A nanobody against glucose 1-dehydrogenase

A surface that mixes exposed hydrophobic side chains with charged residues and open loop backbone poses a chemical problem: a binder must cover the nonpolar groups without stranding polar ones away from water. Such a site on glucose 1-dehydrogenase from Pseudomonadota was the target of this nanobody. All structures and binding effects described here were predicted by models, and experiments might show otherwise.

Target sequence: MDRLAGKVALVTGGARGIGEGIVRRFVAEGAKVMITDILDAEGQALADELGAAAQFVHHDVTSAEEWAAAIAATEAAFGMLDTLVNNAGVLFFSGFEQYTPQQIDTLIDVNLKGVILGCQLAIPAIERAGGGAIVNMSSADGIAGANAVSVYCATKFAVRGLTKALALELGPRKIRVNSIHPGGIFTPLANPMNVTKEVYDRNYWIYPAQYAGEPKDIAAAAAYLASEDARYCMGTELSVDGGMNAGHYYMGLPGSPTPPAA

Starting nanobody: QVQLVESGGGLVQAGGSLRLSCAASGSTLIFSEMGWYRQAPGKQRDFLAVIFIAGVPDYADSVKGRFTISRDNAKNTAYLQMNSLKVEDTAVYYCAAGRVGEDEDVYWGQGTQVTVSS

Predicted complex (target, then binder):
Amino acid sequence: MDRLAGKVALVTGGARGIGEGIVRRFVAEGAKVMITDILDAEGQALADELGAAAQFVHHDVTSAEEWAAAIAATEAAFGMLDTLVNNAGVLFFSGFEQYTPQQIDTLIDVNLKGVILGCQLAIPAIERAGGGAIVNMSSADGIAGANAVSVYCATKFAVRGLTKALALELGPRKIRVNSIHPGGIFTPLANPMNVTKEVYDRNYWIYPAQYAGEPKDIAAAAAYLASEDARYCMGTELSVDGGMNAGHYYMGLPGSPTPPAA
Amino acid sequence: QVQLVESGGGLVQAGGSLRLSCAASGSTLIFSEMGWYRQAPGKQRDFLAVIFIAGVPDYADSVKGRFTISRDNAKNTAYLQMNSLKVEDTAVYYCAAGRVGEDEDVYWGQGTQVTVSS
């Protein structure tokens, strides 16, 4: 696959999970990738595995200085930057009244401010490259709400709105901006007790797919949106959620799922 | 400084029941997963049950039908109801909990002894 040949991407949160999946897919499709994360050991190990196609730099997305350094490192390593994937994110389950100010700050700073800074600071580099693409990771919880993740929802709805405004501003400047809206994705961070995929999938019985997605499912969408195949996608919301937001079941009618056995 | 504290262990006759509790302190966050394991003398730690944040449970085959895991998210507490206990269930029972994010992988309790007498 050469769909991303000649492209140079910076992928935030690229050391694990969805971000790792995107990095691997981009390299497999011919891109050069700067992997950025705060997870130094994992990020460097992935870069070493991928050889000349990838490098790693430490990157706290809440820091404008570290954004500038990551962008500079990308241009130094690969000669350009034309593709940005804003994937770094955090999630806290809590009752709304139980969030601490620090938890609120972390959610907003990583999930929203980090995306804003990345878009702002990458634009000059992407224009130097002659144009390109920005892919913002939102969520199914950026289109519809979910209880116990209220502040997370707020940040992911905001990323969707930002994406649309930037698509209008940057489209005439040859920069496409789109968002991806994952459902539940089976990753090491989403599975701290290391249960099997089959066990984990029991949580998804009520959705059309009836299983959790995997990083490769999101990576395919990111590769599409970064590629020339998506040249007419501007401000779009690409849901990859196993049908989570398609609608509601009326139980007992055709297609109604059955709860897993206890 | 999240801490898990198990309670409810003790001595029980075969055929009896016991309810273990695992209370979490040091965080207001809801754990994405809570679970129970046990370790018999000279054996490895065995998985028993896990319960996800939405209340969907899963069980090891050896305890399915006899043990029930539940959780109270408001109290940050998990429970293990153990019925029809057998001498083979004698072990130290450990609570475990995990959450989504870049925090620590899994938190463990210190364990509580369950002894089933014939």
């Amino acid at each position: 696959m050469d769909r991303l040949a000649g492209k140079v991407a910076l992928v935030t949160g690229g050391a694990r999970g969805i971000g790792e999946g995107i990095v691997r897919r981009f390299v497999a499709e011919g891109a050069k990738v700067m992997i950025t994360d705060i997870l130094d050991a994992e990020g460097q190990a992935l870069a070493d595995e991928l050889g000349a196609a990838a490098q790693f730099v430490h990157h706290d997305v809440t820091s404008a200085e570290e954004w500038a350094a990551a962008i500079a490192a990308t241009e130094a390593a690969f000669g350009m930057l034309d593709t940005l994937v804003n994937n770094a994110g955090v999630l806290f389950f809590s009752g709304f009244e139980q969030y601490t100010p620090q938890q609120i700050d972390t959610l907003i700073d990583v999930n929203l401010k980090g995306v804003i800074l990345g878009c702002q600071l990458a634009i000059p580099a992407i224009e130097r490259a002659g144009g390109g693409a920005i892919v913002n990771m939102s969520s199914a919880d950026g289109i519809a709400g979910a209880n116990a993740v209220s502040v997370y929802c707020a940040t992911k709805f905001a990323v969707r709105g930002l994406t649309k405004a930037l698509a209008l501003e940057l489209g005439p400047r040859k920069i496409r901006v789109n968002s991806i809206h994952p459902g539940g994705i089976f990753t090491p961070l989403a599975n701290p007790m290391n249960v099997t995929k089959e066990v984990y999938d029991r949580n998804y019985w009520i959705y059309p797919a009836q299983y959790a997605g995997e990083p490769k499912d999101i990576a395919a969408a990111a590769a599409y949106l970064a590629s020339e195949d998506a040249r007419y996608c501007m401000g779009t919301e690409l849901s990859v959620d196993g049908g989570m937001n398609a609608g509601h079941y009326y139980m007992g009618l055709p297609g109604s799922p059955t709860p897993p056995a206890a | 400084q999240v801490q898990l504290v198990e309670s409810g262990g003790g001595l029980v006759q075969a055929g009896g029941s016991l309810r273990l509790s695992c209370a979490a302190s040091g965080s207001t966050l809801i754990f994405s997963e809570m679970g129970w394991y046990r370790q018999a003398p000279g054996k490895q730690r065995d998985f028993l049950a896990v319960i996800f944040i939405a209340g969907v449970p899963d069980y090891a085959d050896s305890v399915k039908g006899r043990f029930t895991i539940s959780r109270d998210n408001a109290k940050n507490t998990a429970y293990l109801q153990m019925n029809s206990l057998k001498v083979e269930d004698t072990a130290v029972y450990y609570c475990a909990a995990g959450r989504v994010g870049e925090d620590e992988d899994v938190y463990w309790g210190q364990g509580t002894q369950v002894t089933v007498s014939s």

Residues are numbered sequentially along each chain, without an antibody numbering scheme, and substitutions always belong to the binder. Initially, CDR1 lay against the target's Phe92, Phe93 and Ser94, and CDR2 against its helix around Val199 and Tyr200. Residues from all three CDRs and the framework surrounded the target's Met193.

The first candidate combined Pro57 to Ala with Asp58 to Trp, and the modelled interaction became stronger. Trp58 gave up the aspartate's salt bridge to the target's Arg202 but still packed against Arg202 and Val199, where a broad ring may suit the nonpolar surface. Ala57 remained peripheral, and the binder's Lys64 gained a hydrogen bond to the backbone of the target's Ala262. Both substitutions were retained.

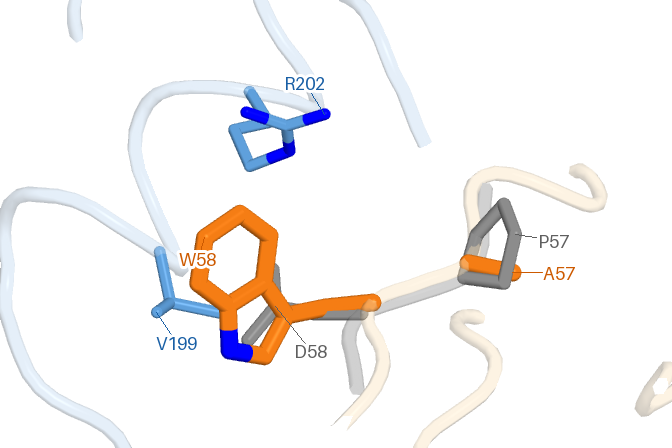
Asp58 to Trp and Pro57 to Ala near the target's Val199 and Arg202, with old side chains gray, new ones orange and target residues blue. In every panel, a dashed line is a polar contact in that particular model; the description keeps to bonds found in a majority of the models.

Thr28 to Asn, Ile30 to Tyr, Gly35 to Trp and Gly98 to Tyr together made the modelled interface deteriorate sharply. The pose shifted, and the binder lost both Thr28's hydrogen bonds to the target's Gln98 and Gln103 and Ile30's backbone hydrogen bond to its Phe93. Trp35 reached the target's Met193 and Val195, but the added bulk may have displaced CDR1.

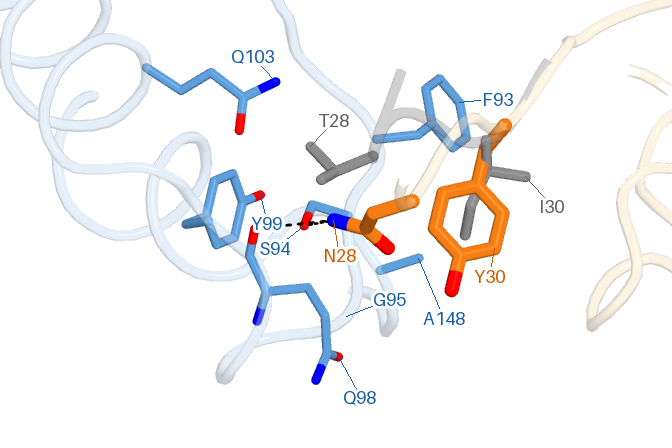
Thr28 to Asn and Ile30 to Tyr, with the target's Phe93, Ser94, Gln98 and Gln103.

Pairing Thr28 to Ile with Gly35 to Arg was strongly disfavored by the calculation. No reliable pose emerged. Isoleucine lacks threonine's hydrogen-bonding hydroxyl, and arginine would put a long, charged chain near the target's Met193; either could have been responsible.

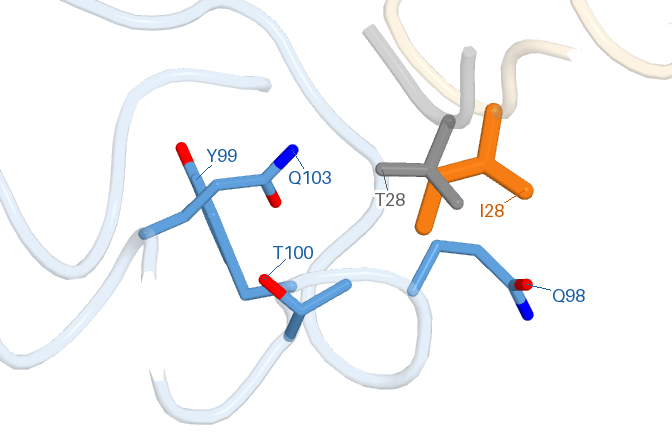
Thr28 to Ile beside the target's Gln98, Tyr99, Thr100 and Gln103.

With Ile30 to Leu and Gly35 to Glu, the modelled interface improved. Leu30 preserved the backbone hydrogen bond to the target's Phe93 and the packing on Phe93 and Ser94. Glu35 packed against the target's Met193, which the binder's Tyr37 released. The binder's Thr28 and Ala57 formed backbone hydrogen bonds to the target's Ser94 and Arg202, respectively. This became the best design so far.

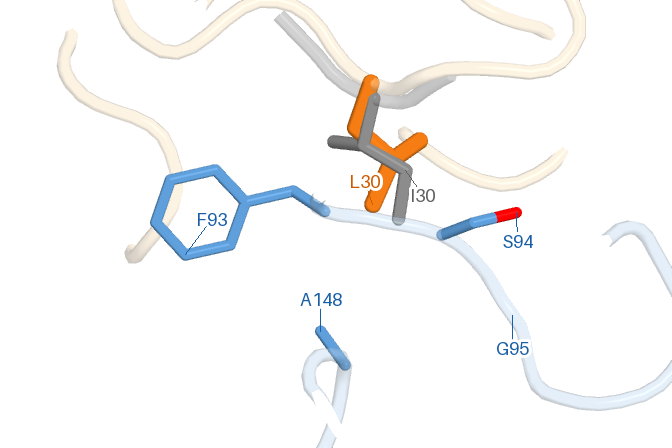
Ile30 to Leu beside the target's Phe93, Ser94, Gly95 and Ala148.

A candidate carrying Glu104 to Ala and Val106 to His was far inferior by the score. It lost Glu104's salt bridge to the target's Arg16 and Val106's packing on its Met193, while the replacements only grazed the surface. A polar imidazole may be a poor substitute for valine beside methionine.

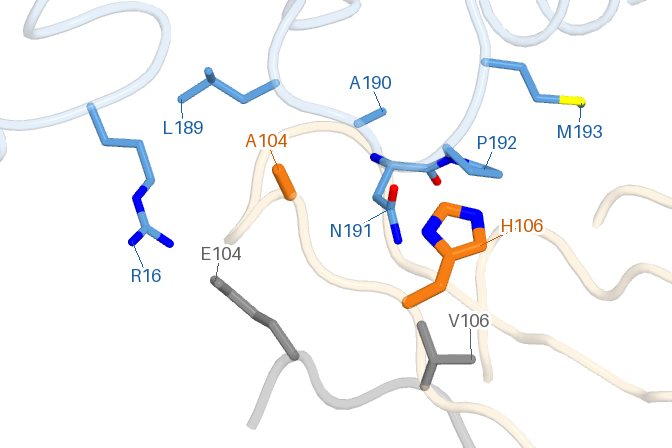
Val106 to His and Glu104 to Ala, with the target's Arg16, Pro192 and Met193.

The modelled interaction weakened with Leu30 to Pro and Ser32 to Thr. Proline has no backbone NH and restricts loop geometry, which may explain why the hydrogen bond to the target's Phe93 disappeared. Thr32 found no stable contact, and the binder's Leu29 moved from the target's Phe92 onto Phe93 and Ser94.

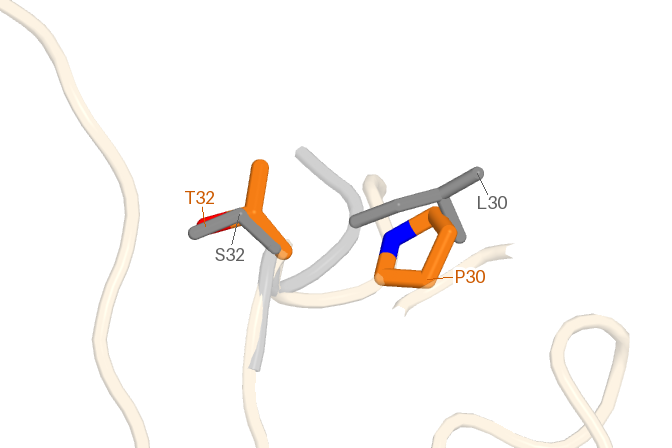
Leu30 to Pro and Ser32 to Thr, with the old binder superimposed on the new pose and no target residue near enough to draw.

The calculation favored the combination of Glu33 to Met, Tyr59 to Arg, Glu102 to Ile and Glu104 to Ala. Met33 lost a hydrogen bond to the backbone of the target's Met193 but spread its packing from Pro192 and Met193 to Asn191, Val195 and Tyr200. Ile102 met the target's Val90, Ala104 rested on its Pro192, and Arg59 hydrogen-bonded to its Ala262 backbone. Removing carboxylates from largely nonpolar surroundings plausibly helped. Glu104's salt bridge was evidently dispensable here, casting suspicion on His106 in the earlier pair. All four substitutions were carried forward.

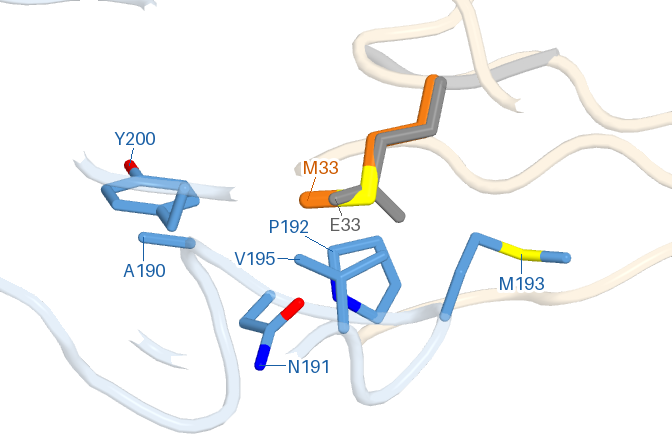
Glu33 to Met among the target's Asn191, Pro192, Met193, Val195 and Tyr200.

Phe52 to Asp with Asp105 to Glu proved greatly inferior by the score, and the binder could not be placed with confidence. Phe52 had packed against the target's Val195, Val199, Tyr200 and Asn203, a patch that a small, charged side chain would probably cover poorly. Asp105 had only brushed the target's Pro192.

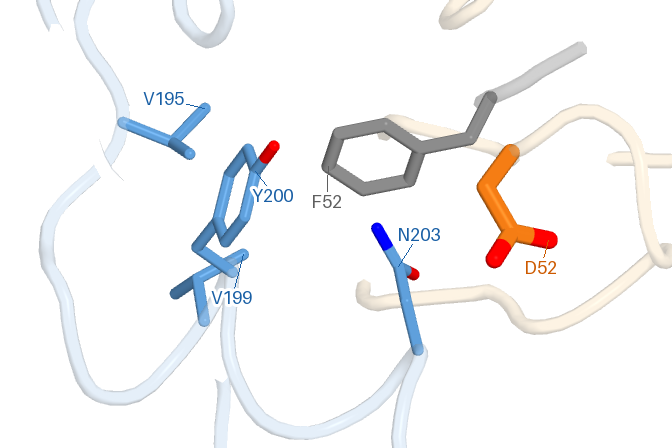
Phe52 to Asp, with the target's Val195, Val199, Tyr200 and Asn203.

When Leu30 to Gly accompanied Ala97 to Ile, the modelled interaction became much weaker. Gly30 kept neither the packing nor the backbone hydrogen bond at the target's Phe93, suggesting that a side chain helps hold this backbone in position. Ile97, like alanine, scarcely reached the target's Met193.

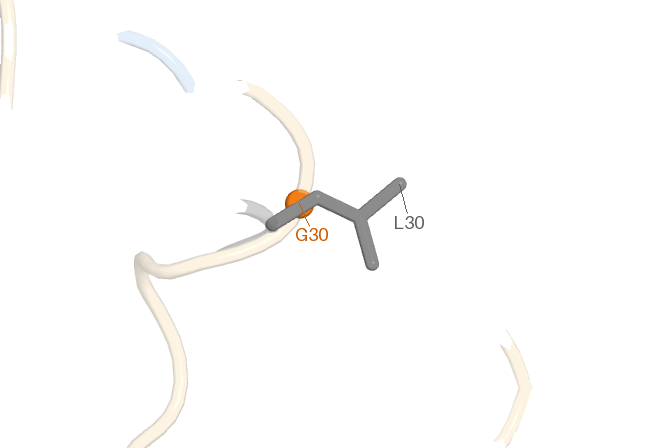
Leu30 to Gly, with the old binder overlaid on the new pose and no target residue within drawing range.

The next candidate carried Leu29 to Tyr, Val100 to Ile, Gly101 to Asp and Ile102 to Leu, and its modelled interface deteriorated. Ile100 added packing on the target's Leu189, Leu102 stayed on its Val90, and Asp101 made only glancing contact. Tyr29, however, lost leucine's contacts with the target's Phe92 and Gln103. That loss, or the new charge beside a hydrophobic loop, may have outweighed the added packing.

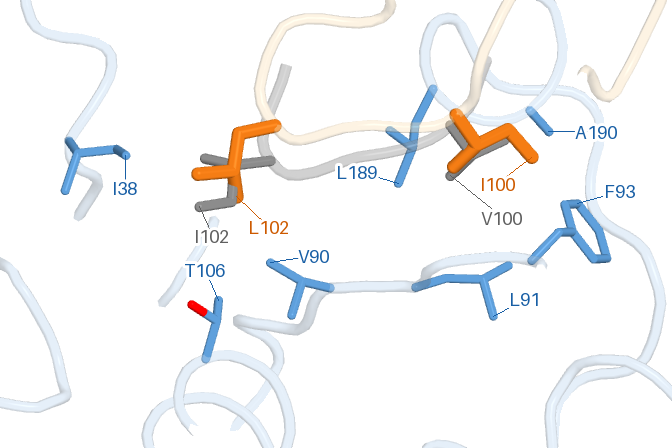
Val100 to Ile and Ile102 to Leu near the target's Val90, Leu91, Phe93 and Leu189.

Glu35 to Gly, a reversion, together with Asp105 to Glu strengthened the modelled interaction. As position 35 withdrew from the target's Met193, the binder's Tyr37 regained it, and Phe47 took over the target's Val195 from Met33 and Phe52. Removing a partly buried charge may have let the framework settle closer. Glu105 remained marginal, and its tolerance here implicated Asp52 in the earlier loss of pose. Both substitutions entered the best design so far.

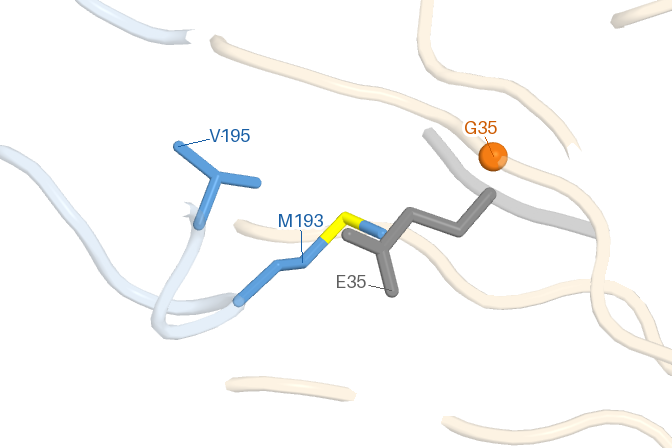
Glu35 to Gly near the target's Met193 and Val195.

Arg59 to Ile with Ile102 to Val left the score essentially unchanged. Ile59 packed on the target's Ala262 without arginine's hydrogen bond. Val102 contacted the target's Val90 and Phe92, and the binder's Gly101 gained a backbone hydrogen bond to the target's Leu91. These effects may have cancelled, and neither substitution was kept.

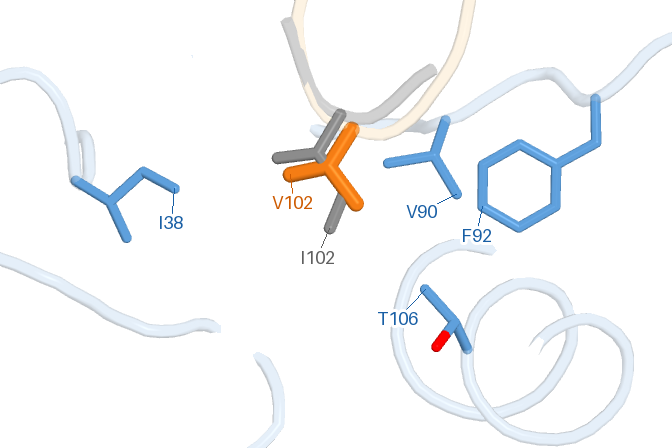
Ile102 to Val, with the target's Ile38, Val90, Phe92 and Thr106.

The calculation heavily disfavored Leu30 to Ile combined with Phe52 to Leu. Ile30 maintained leucine's contacts, whereas Leu52 kept only the target's Asn203 and lost Val199 and Tyr200. Position 52 was therefore the likelier cause, suggesting that hydrophobicity without the ring's reach was insufficient.

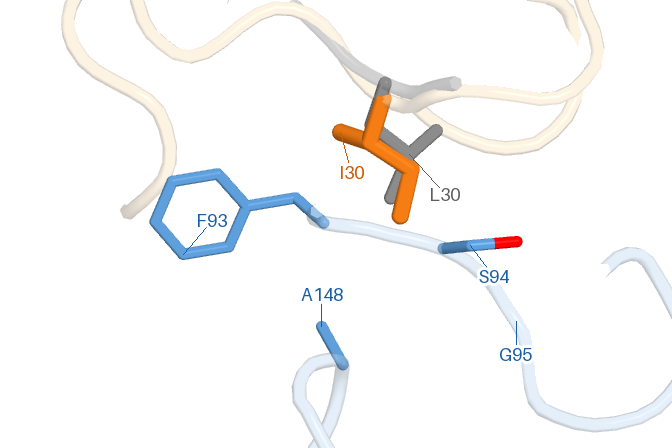
Leu30 to Ile next to the target's Phe93, Ser94, Gly95 and Ala148.

A candidate with Leu30 to Asn, Phe52 to Tyr, Arg59 to Met and Gly98 to Val was markedly inferior by the score. It yielded no dependable pose from which to assign a cause. Asn30 and Tyr52 both introduced polar groups at positions that had packed through nonpolar side chains.

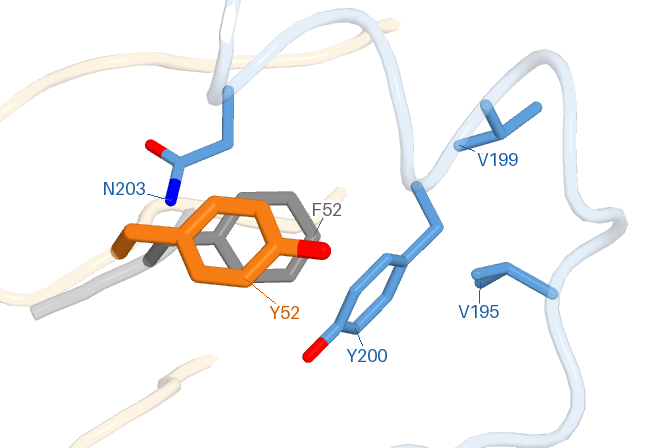
Phe52 to Tyr beside the target's Val195, Val199, Tyr200 and Asn203.

Restoring the starting residues through Trp58 to Asp and Arg59 to Tyr weakened the modelled interaction. Asp58 contacted the target's Val199 and Arg202 without recovering its salt bridge. Tyr59 packed on the target's Ala262 but lacked the hydrogen bond, and the binder's Phe47 left the target's Val195. The aspartate's smaller surface plausibly contributed.

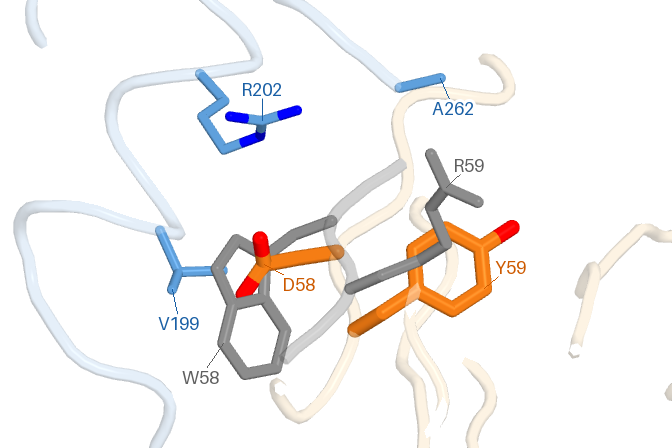
Trp58 to Asp and Arg59 to Tyr, with the target's Val199, Arg202 and Ala262.

The best design overall was thus the candidate that introduced Glu35 to Gly and Asp105 to Glu. It was far superior to the start by the score, with a confidently predicted interface. It differed from the start by Leu30, Met33, Ala57, Trp58, Arg59, Ile102, Ala104 and Glu105.

Final nanobody: QVQLVESGGGLVQAGGSLRLSCAASGSTLLFSMMGWYRQAPGKQRDFLAVIFIAGVAWRADSVKGRFTISRDNAKNTAYLQMNSLKVEDTAVYYCAAGRVGIDAEVYWGQGTQVTVSS

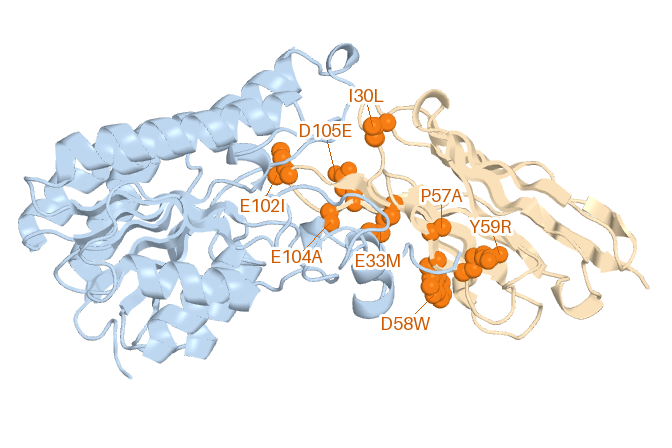
The final complex, with the target pale blue, the binder pale orange and side chains that differ from the start shown as orange spheres.

Although no substitution was tested alone, the predictions favored a largely hydrophobic binding face. In CDR1, they favored leucine at 29 and leucine or isoleucine at 30 against the target's Phe92 to Ser94, with the backbone hydrogen bond to Phe93 intact. Around the target's Pro192 and Met193, they favored methionine at 33, glycine at 35 and alanine at 104. Its Val199 to Asn203 stretch was best matched by Phe52 and Trp58, and its Val90 and Leu91 by aliphatic residues at 102 and 100. Useful polar contacts appeared to be the binder's Thr28 with the target's Gln103, Arg59 with Ala262, and Asp103 with Arg16. The predictions argued against replacing Phe52, placing glycine, proline or polar residues at 30, crowding position 35 with tryptophan or arginine, and putting histidine at 106.